# Tuning a helical minibinder against a transposase domain

The target is a transposase IS4-like domain-containing protein from an Acidobacteriota bacterium.

Target sequence: MNPAEKHGSRVDWLVRERWIVEESLTSLKAAARKLLCAHAGLDRIRAIALALRTNLKIKDQLEKQLAESHCTVEFVYPL

The site is mostly helical. One stretch runs from K29 to C37, a loop carries H39, and another stretch runs from L42 to D60. It mixes hydrophobic side chains with several lysines and arginines. A 72-residue minibinder meets it with helices 1 and 3.

Starting binder: DDEEIDLKKISSLVSAVKSSDGNSEAVVEAFEKLAKLAKKSKSKTARLIAEITLDVLGDEYPEAFKKFKKKQ

Predicted starting complex, target first:
Amino acid sequence: MNPAEKHGSRVDWLVRERWIVEESLTSLKAAARKLLCAHAGLDRIRAIALALRTNLKIKDQLEKQLAESHCTVEFVYPL
Amino acid sequence: DDEEIDLKKISSLVSAVKSSDGNSEAVVEAFEKLAKLAKKSKSKTARLIAEITLDVLGDEYPEAFKKFKKKQ
Repeated sequence: MNPAEKHGSRVDWLVRERWIVEESLTSLKAAARKLLCAHAGLDRIRAIALALRTNLKIKDQLEKQLAESHCTVEFVYPL
Repeated sequence: DDEEIDLKKISSLVSAVKSSDGNSEAVVEAFEKLAKLAKKSKSKTARLIAEITLDVLGDEYPEAFKKFKKKQ
């Protein structure tokens, strides 16, 4: 696999991982809504908040890595 | 504590939105209260839950969310 194909493969993998994390976040948000509507105990709300925070952190890291991967020599800082 | 109070307030807002089915003004008011909590709650947990709740309910009530955004 040449360097250009390795770079494109890494971007494809990062996009797929971001999609997986987005699906996880969607499921967690739905769970949070159900728990809130049911007036679930605060420990359960805290647990779902921790899971949400963890997945949002992973998403942020993936988005940073994707931004670095999309940054090419064609990007020029202000003159 | 402030976190317990604010999380219970969020739960009450979710229940109020469900109970107000079809009343967009009540839903907009709930969105405004959730947005305030997402910005101003002293609890990081409550701010996160308020933000997520606003996103979820905004998707469920898109016309009310559109009205809410126009007021911002």

Every structure and outcome here is computed, and none comes from a binding measurement. Each mutant is compared with the template, meaning the best design so far.

## Along helix 3

What does T53Y do? The binder's T53 only grazes the target's L36.

Result: The mutation is expected to reduce affinity sharply. No reliable pose emerges, perhaps because a tyrosine ring needs more room than this spot offers.

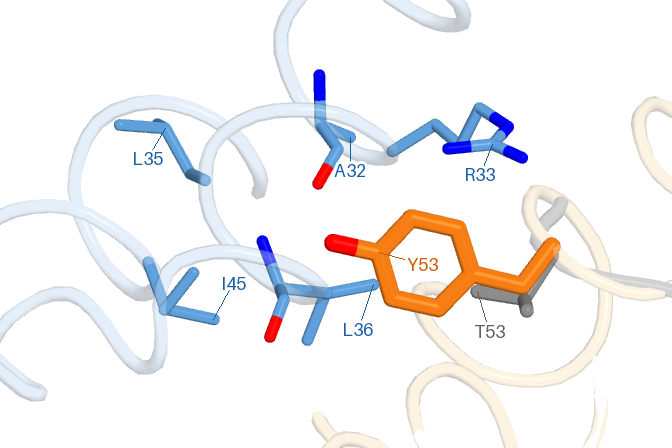
T53Y laid onto the earlier pose near target A32, R33, L36 and I45, with the old side chain gray, the new one orange and target residues blue. In every panel, a dashed line is a polar contact in that particular model; only those that persist from model to model count as bonds in the text.

What about I49G? The binder's I49 rests against target L36, I45 and A49.

Result: This is predicted to be strongly deleterious, and the complex cannot be modelled with confidence. Glycine removes the hydrophobic side chain and may also loosen the helix.

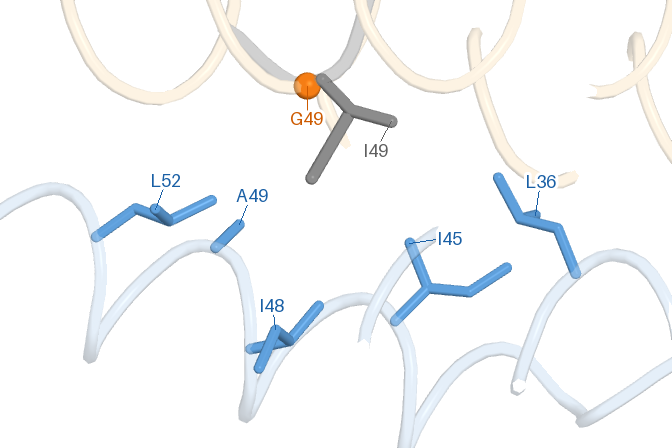
I49G with target L36, I45, I48, A49 and L52.

How does K44R fare? The binder's K44 makes a backbone hydrogen bond to target R53.

Result: K44R is expected to enhance affinity, and this mutant becomes the template. R44 lies against target L56 and forms a salt bridge with D60, a pairing that probably benefits from arginine's long reach and broad charged tip. Contacts also shift across the interface: binder E3, for example, trades target R46 for R53.

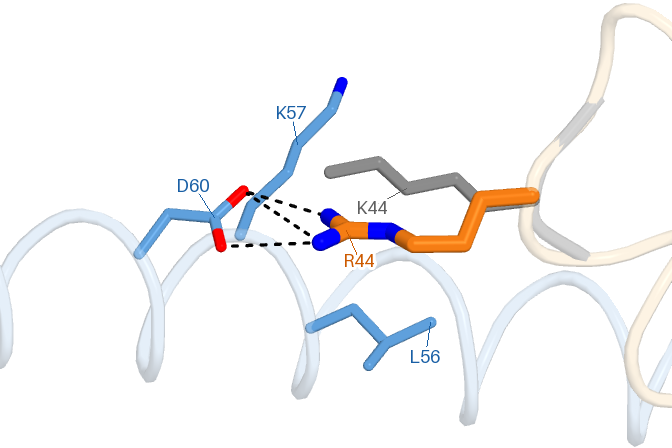
K44R near target L56, K57 and D60, with the old binder laid onto the new pose.

What happens with I52T? In the new template, binder I52 nestles among target K29, A32, R33 and L36.

Result: A large loss of affinity is predicted. T52 keeps only R33 and L36, and new contacts elsewhere do not compensate. Threonine is probably too small and polar for this niche.

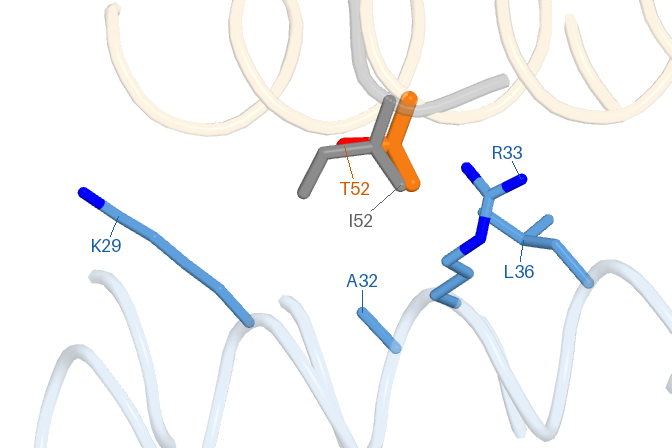
I52T with target K29, A32, R33 and L36.

And T53F? The binder's T53 now sits against target L36.

Result: The mutation is predicted to be highly deleterious. F53 reaches A32, L36 and I45, but neighboring binder residues I52 and V56 lose their hold on target L36 and C37, respectively. Together with T53Y, this suggests that a ring here disturbs the surrounding fit.

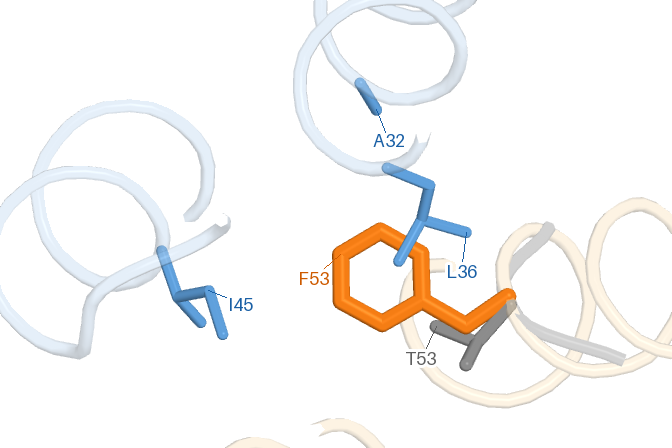
T53F with target A32, L36 and I45.

What is the effect of D55Y? The binder's D55 forms a salt bridge with target R33.

Result: D55Y is expected to reduce affinity greatly. The tyrosine leans on target K29 and L56, while the bridge and several contacts elsewhere disappear. The new packing seems a poor exchange for a negative charge beside this basic patch.

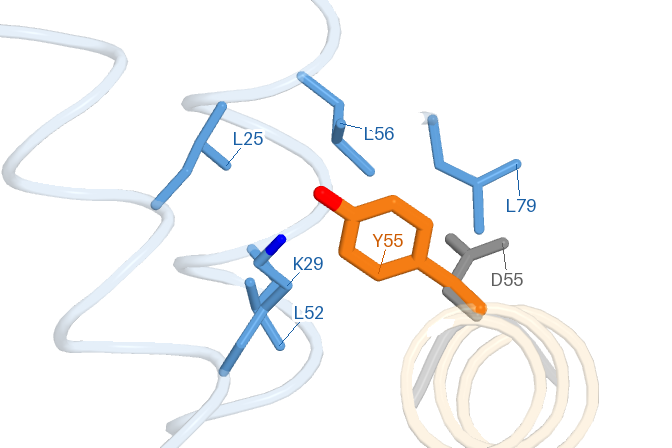
D55Y near target K29, L52 and L56, with the old binder laid onto the new pose.

## Around target R46, K29 and L36

What does E4F change? On helix 1, binder E4 makes a salt bridge with target R46.

Result: The swap is predicted to be neutral, so the template keeps E4. F4 lies against L42 and R46, and that packing may roughly repay the lost bridge.

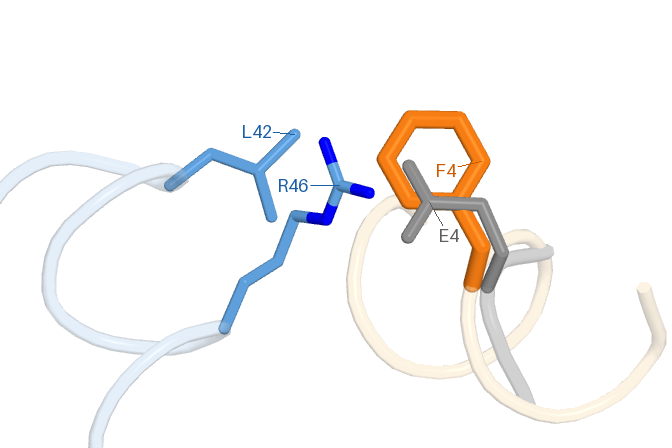
E4F with target L42 and R46.

How about L48F? On helix 3, binder L48 touches target K29 and L52.

Result: Affinity is expected to fall steeply. F48 keeps both partners and nearby binder residues gain contacts, although T53 loses target L36. The contacts alone do not explain so large a drop; the ring may fit less well than leucine.

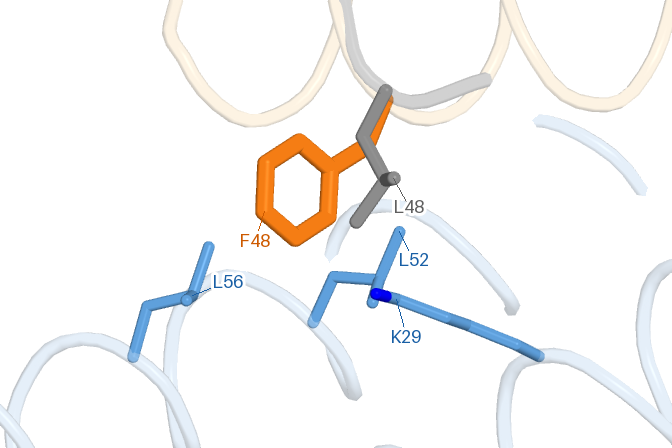
L48F with target K29, L52 and L56.

Where does I52Q lead? It replaces the binder isoleucine that contacts target K29, A32, R33 and L36.

Result: I52Q is predicted to be deleterious. Glutamine only brushes K29, R33 and L36, and binder L48 and T53 each lose a partner. A flexible, polar side chain appears to fill this space poorly.

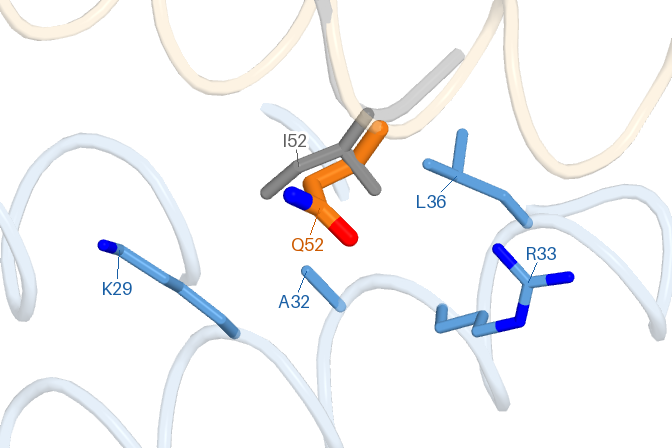
I52Q with target K29, A32, R33 and L36.

What follows from E4R? This reverses the charge of the binder glutamate paired with target R46.

Result: The mutation is expected to reduce affinity substantially. R4 puts a positive charge close to R46. Since uncharged phenylalanine is tolerated, repulsion is a likelier cause than the missing bridge alone.

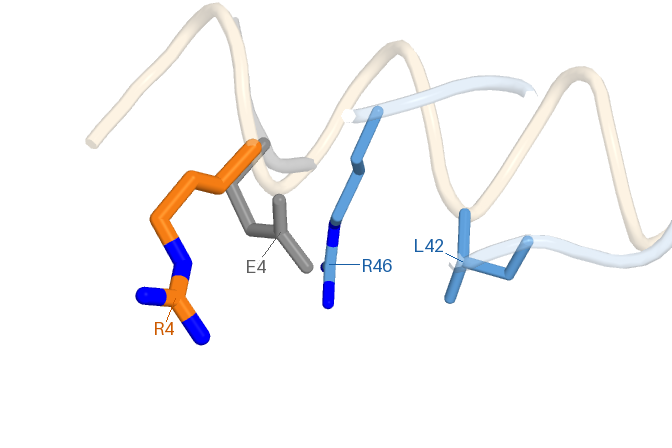
E4R with target L42 and R46.

What does L48N do? Asparagine replaces the binder leucine lying against target K29 and L52.

Result: It is predicted to be strongly deleterious. N48 hydrogen-bonds to K29 but gives up the packing on both residues, which is probably worth more than the new bond.

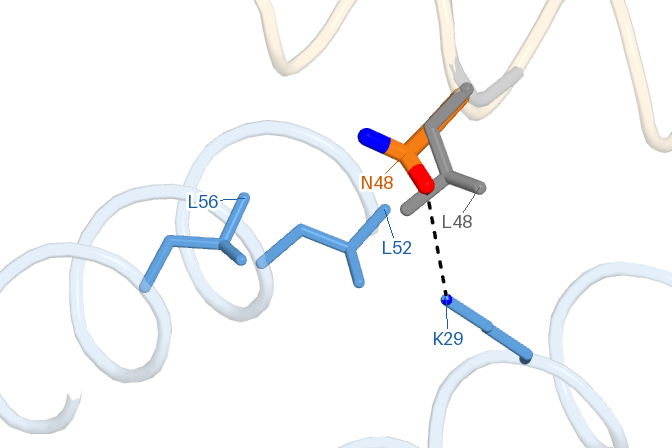
L48N with target K29, L52 and L56.

And L48Y? The same leucine, beside target K29 and L52, becomes a tyrosine.

Result: Here too the predicted loss of affinity is large. Y48 retains both contacts and adds a hydrogen bond to K29, yet binder T53 loses target L36, as with L48F. Taken together, the substitutions suggest that leucine's shape matters along with its hydrophobicity.

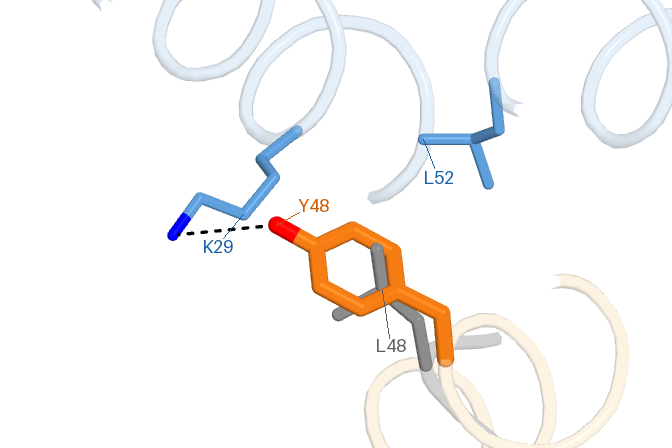
L48Y with target K29 and L52.

## The charged start of helix 1

How does E3Y fare? The binder's E3 lies along target R53 and forms a salt bridge with it.

Result: E3Y is expected to reduce affinity. Y3 contacts A49 and R53 and hydrogen-bonds to the backbone of L50, while binder K8 loses target L42. The charge pair with R53 seems more useful than these additions.

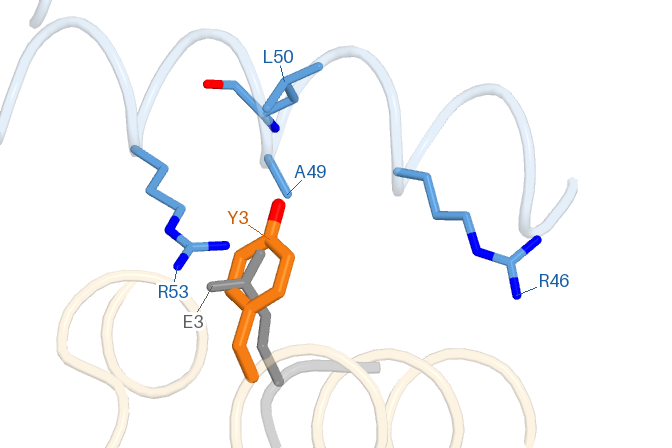
E3Y with target R46, A49, L50 and R53.

What about K8R? The binder's K8 touches target L42, with its positive charge near R46.

Result: This mutation is predicted to be neutral and is not carried forward. R8 keeps both the L42 contact and the like-charge pairing, which probably explains why little changes.

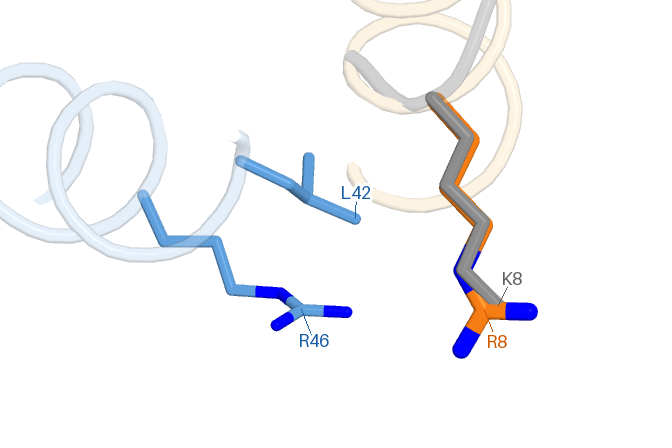
K8R with target L42 and R46.

## The hydrophobic patch at target L36 and I45

What happens with I52V? Valine is one carbon smaller than binder I52, which meets target K29, A32, R33 and L36.

Result: The change is predicted to be highly deleterious. V52 holds on to K29, A32 and R33 but no longer reaches L36. Alongside I52T and I52Q, this suggests that the position needs both isoleucine's bulk and its nonpolar character.

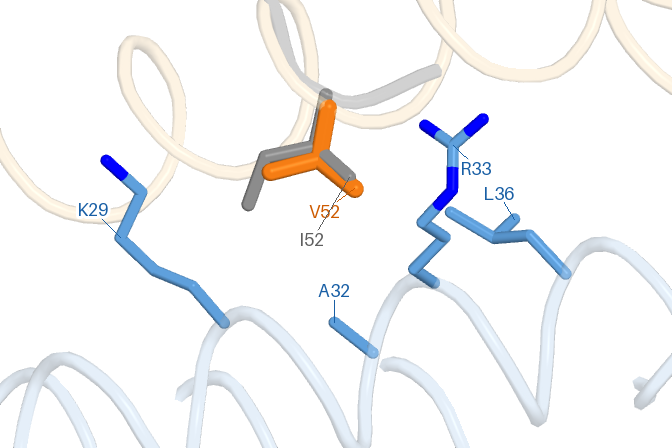
I52V with target K29, A32, R33 and L36.

What is the effect of L57Y? The binder's L57 makes no consistent contact with the target.

Result: L57Y is predicted to be beneficial and joins K44R in the template. Y57 rests on target L36 and H39 and hydrogen-bonds to the L36 backbone, although binder V56 loses its L36 contact. The longer side chain apparently spans a gap that leucine leaves open.

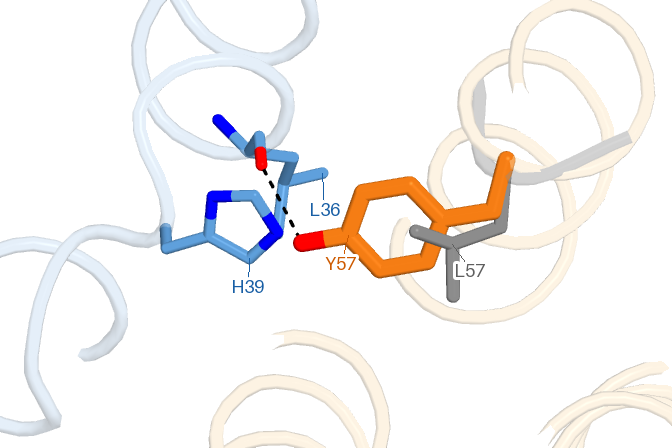
L57Y with target L36 and H39.

How about L7M? The binder's L7 sits against target I45 and A49.

Result: L7M is expected to reduce affinity severely. The model yields no dependable pose, so there are no contacts to explain the drop. One possibility is that flexible methionine anchors helix 1 less well than branched leucine.

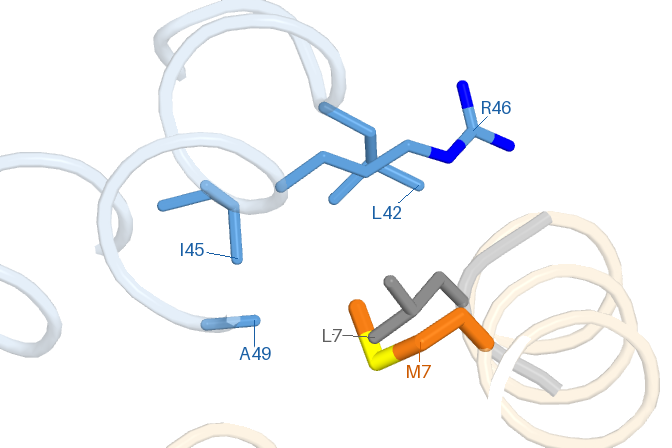
L7M with target L42, I45, R46 and A49.

## What this target wants from a binder

The best design carries K44R and L57Y. It has a confidently modelled interface and is predicted to bind far better than the starting binder.

Final binder: DDEEIDLKKISSLVSAVKSSDGNSEAVVEAFEKLAKLAKKSKSRTARLIAEITLDVYGDEYPEAFKKFKKKQ

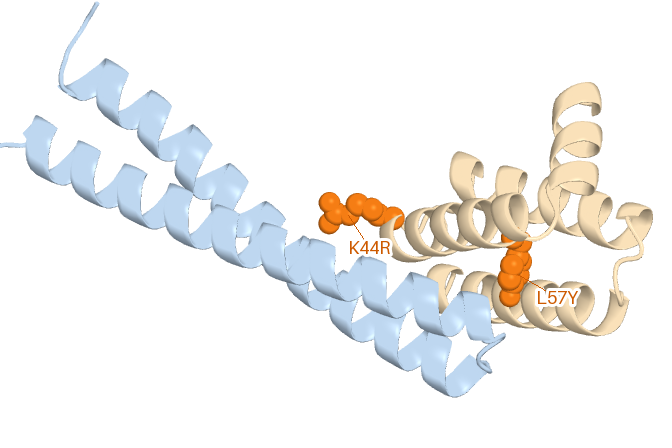
The final complex, with the target pale blue, the binder pale orange and the side chains that differ from the start as orange spheres.

The predictions favor a closely fitted aliphatic center: binder L7 against target I45 and A49, L48 against K29 and L52, I49 against A49 and L52, and I52 between K29 and L36. Beside them, position 53 does better with its small threonine than with a ring.

Around that center, they favor complementary charges, with binder E3 facing target R53, D55 facing R33 and R44 facing D60. Position 4 accepts glutamate or phenylalanine, and position 8 lysine or arginine. At position 57, tyrosine is preferred, reaching the target's L36 backbone and H39.

The changes to avoid, by these predictions, are rings at 48 and 53, polar replacements at 48 and 52, smaller side chains at 49 and 52, methionine at 7, a positive charge at 4, and tyrosine in place of the acids at 3 and 55. An added contact or hydrogen bond is no guarantee of a gain when it costs a charge pair or disturbs the neighboring fit.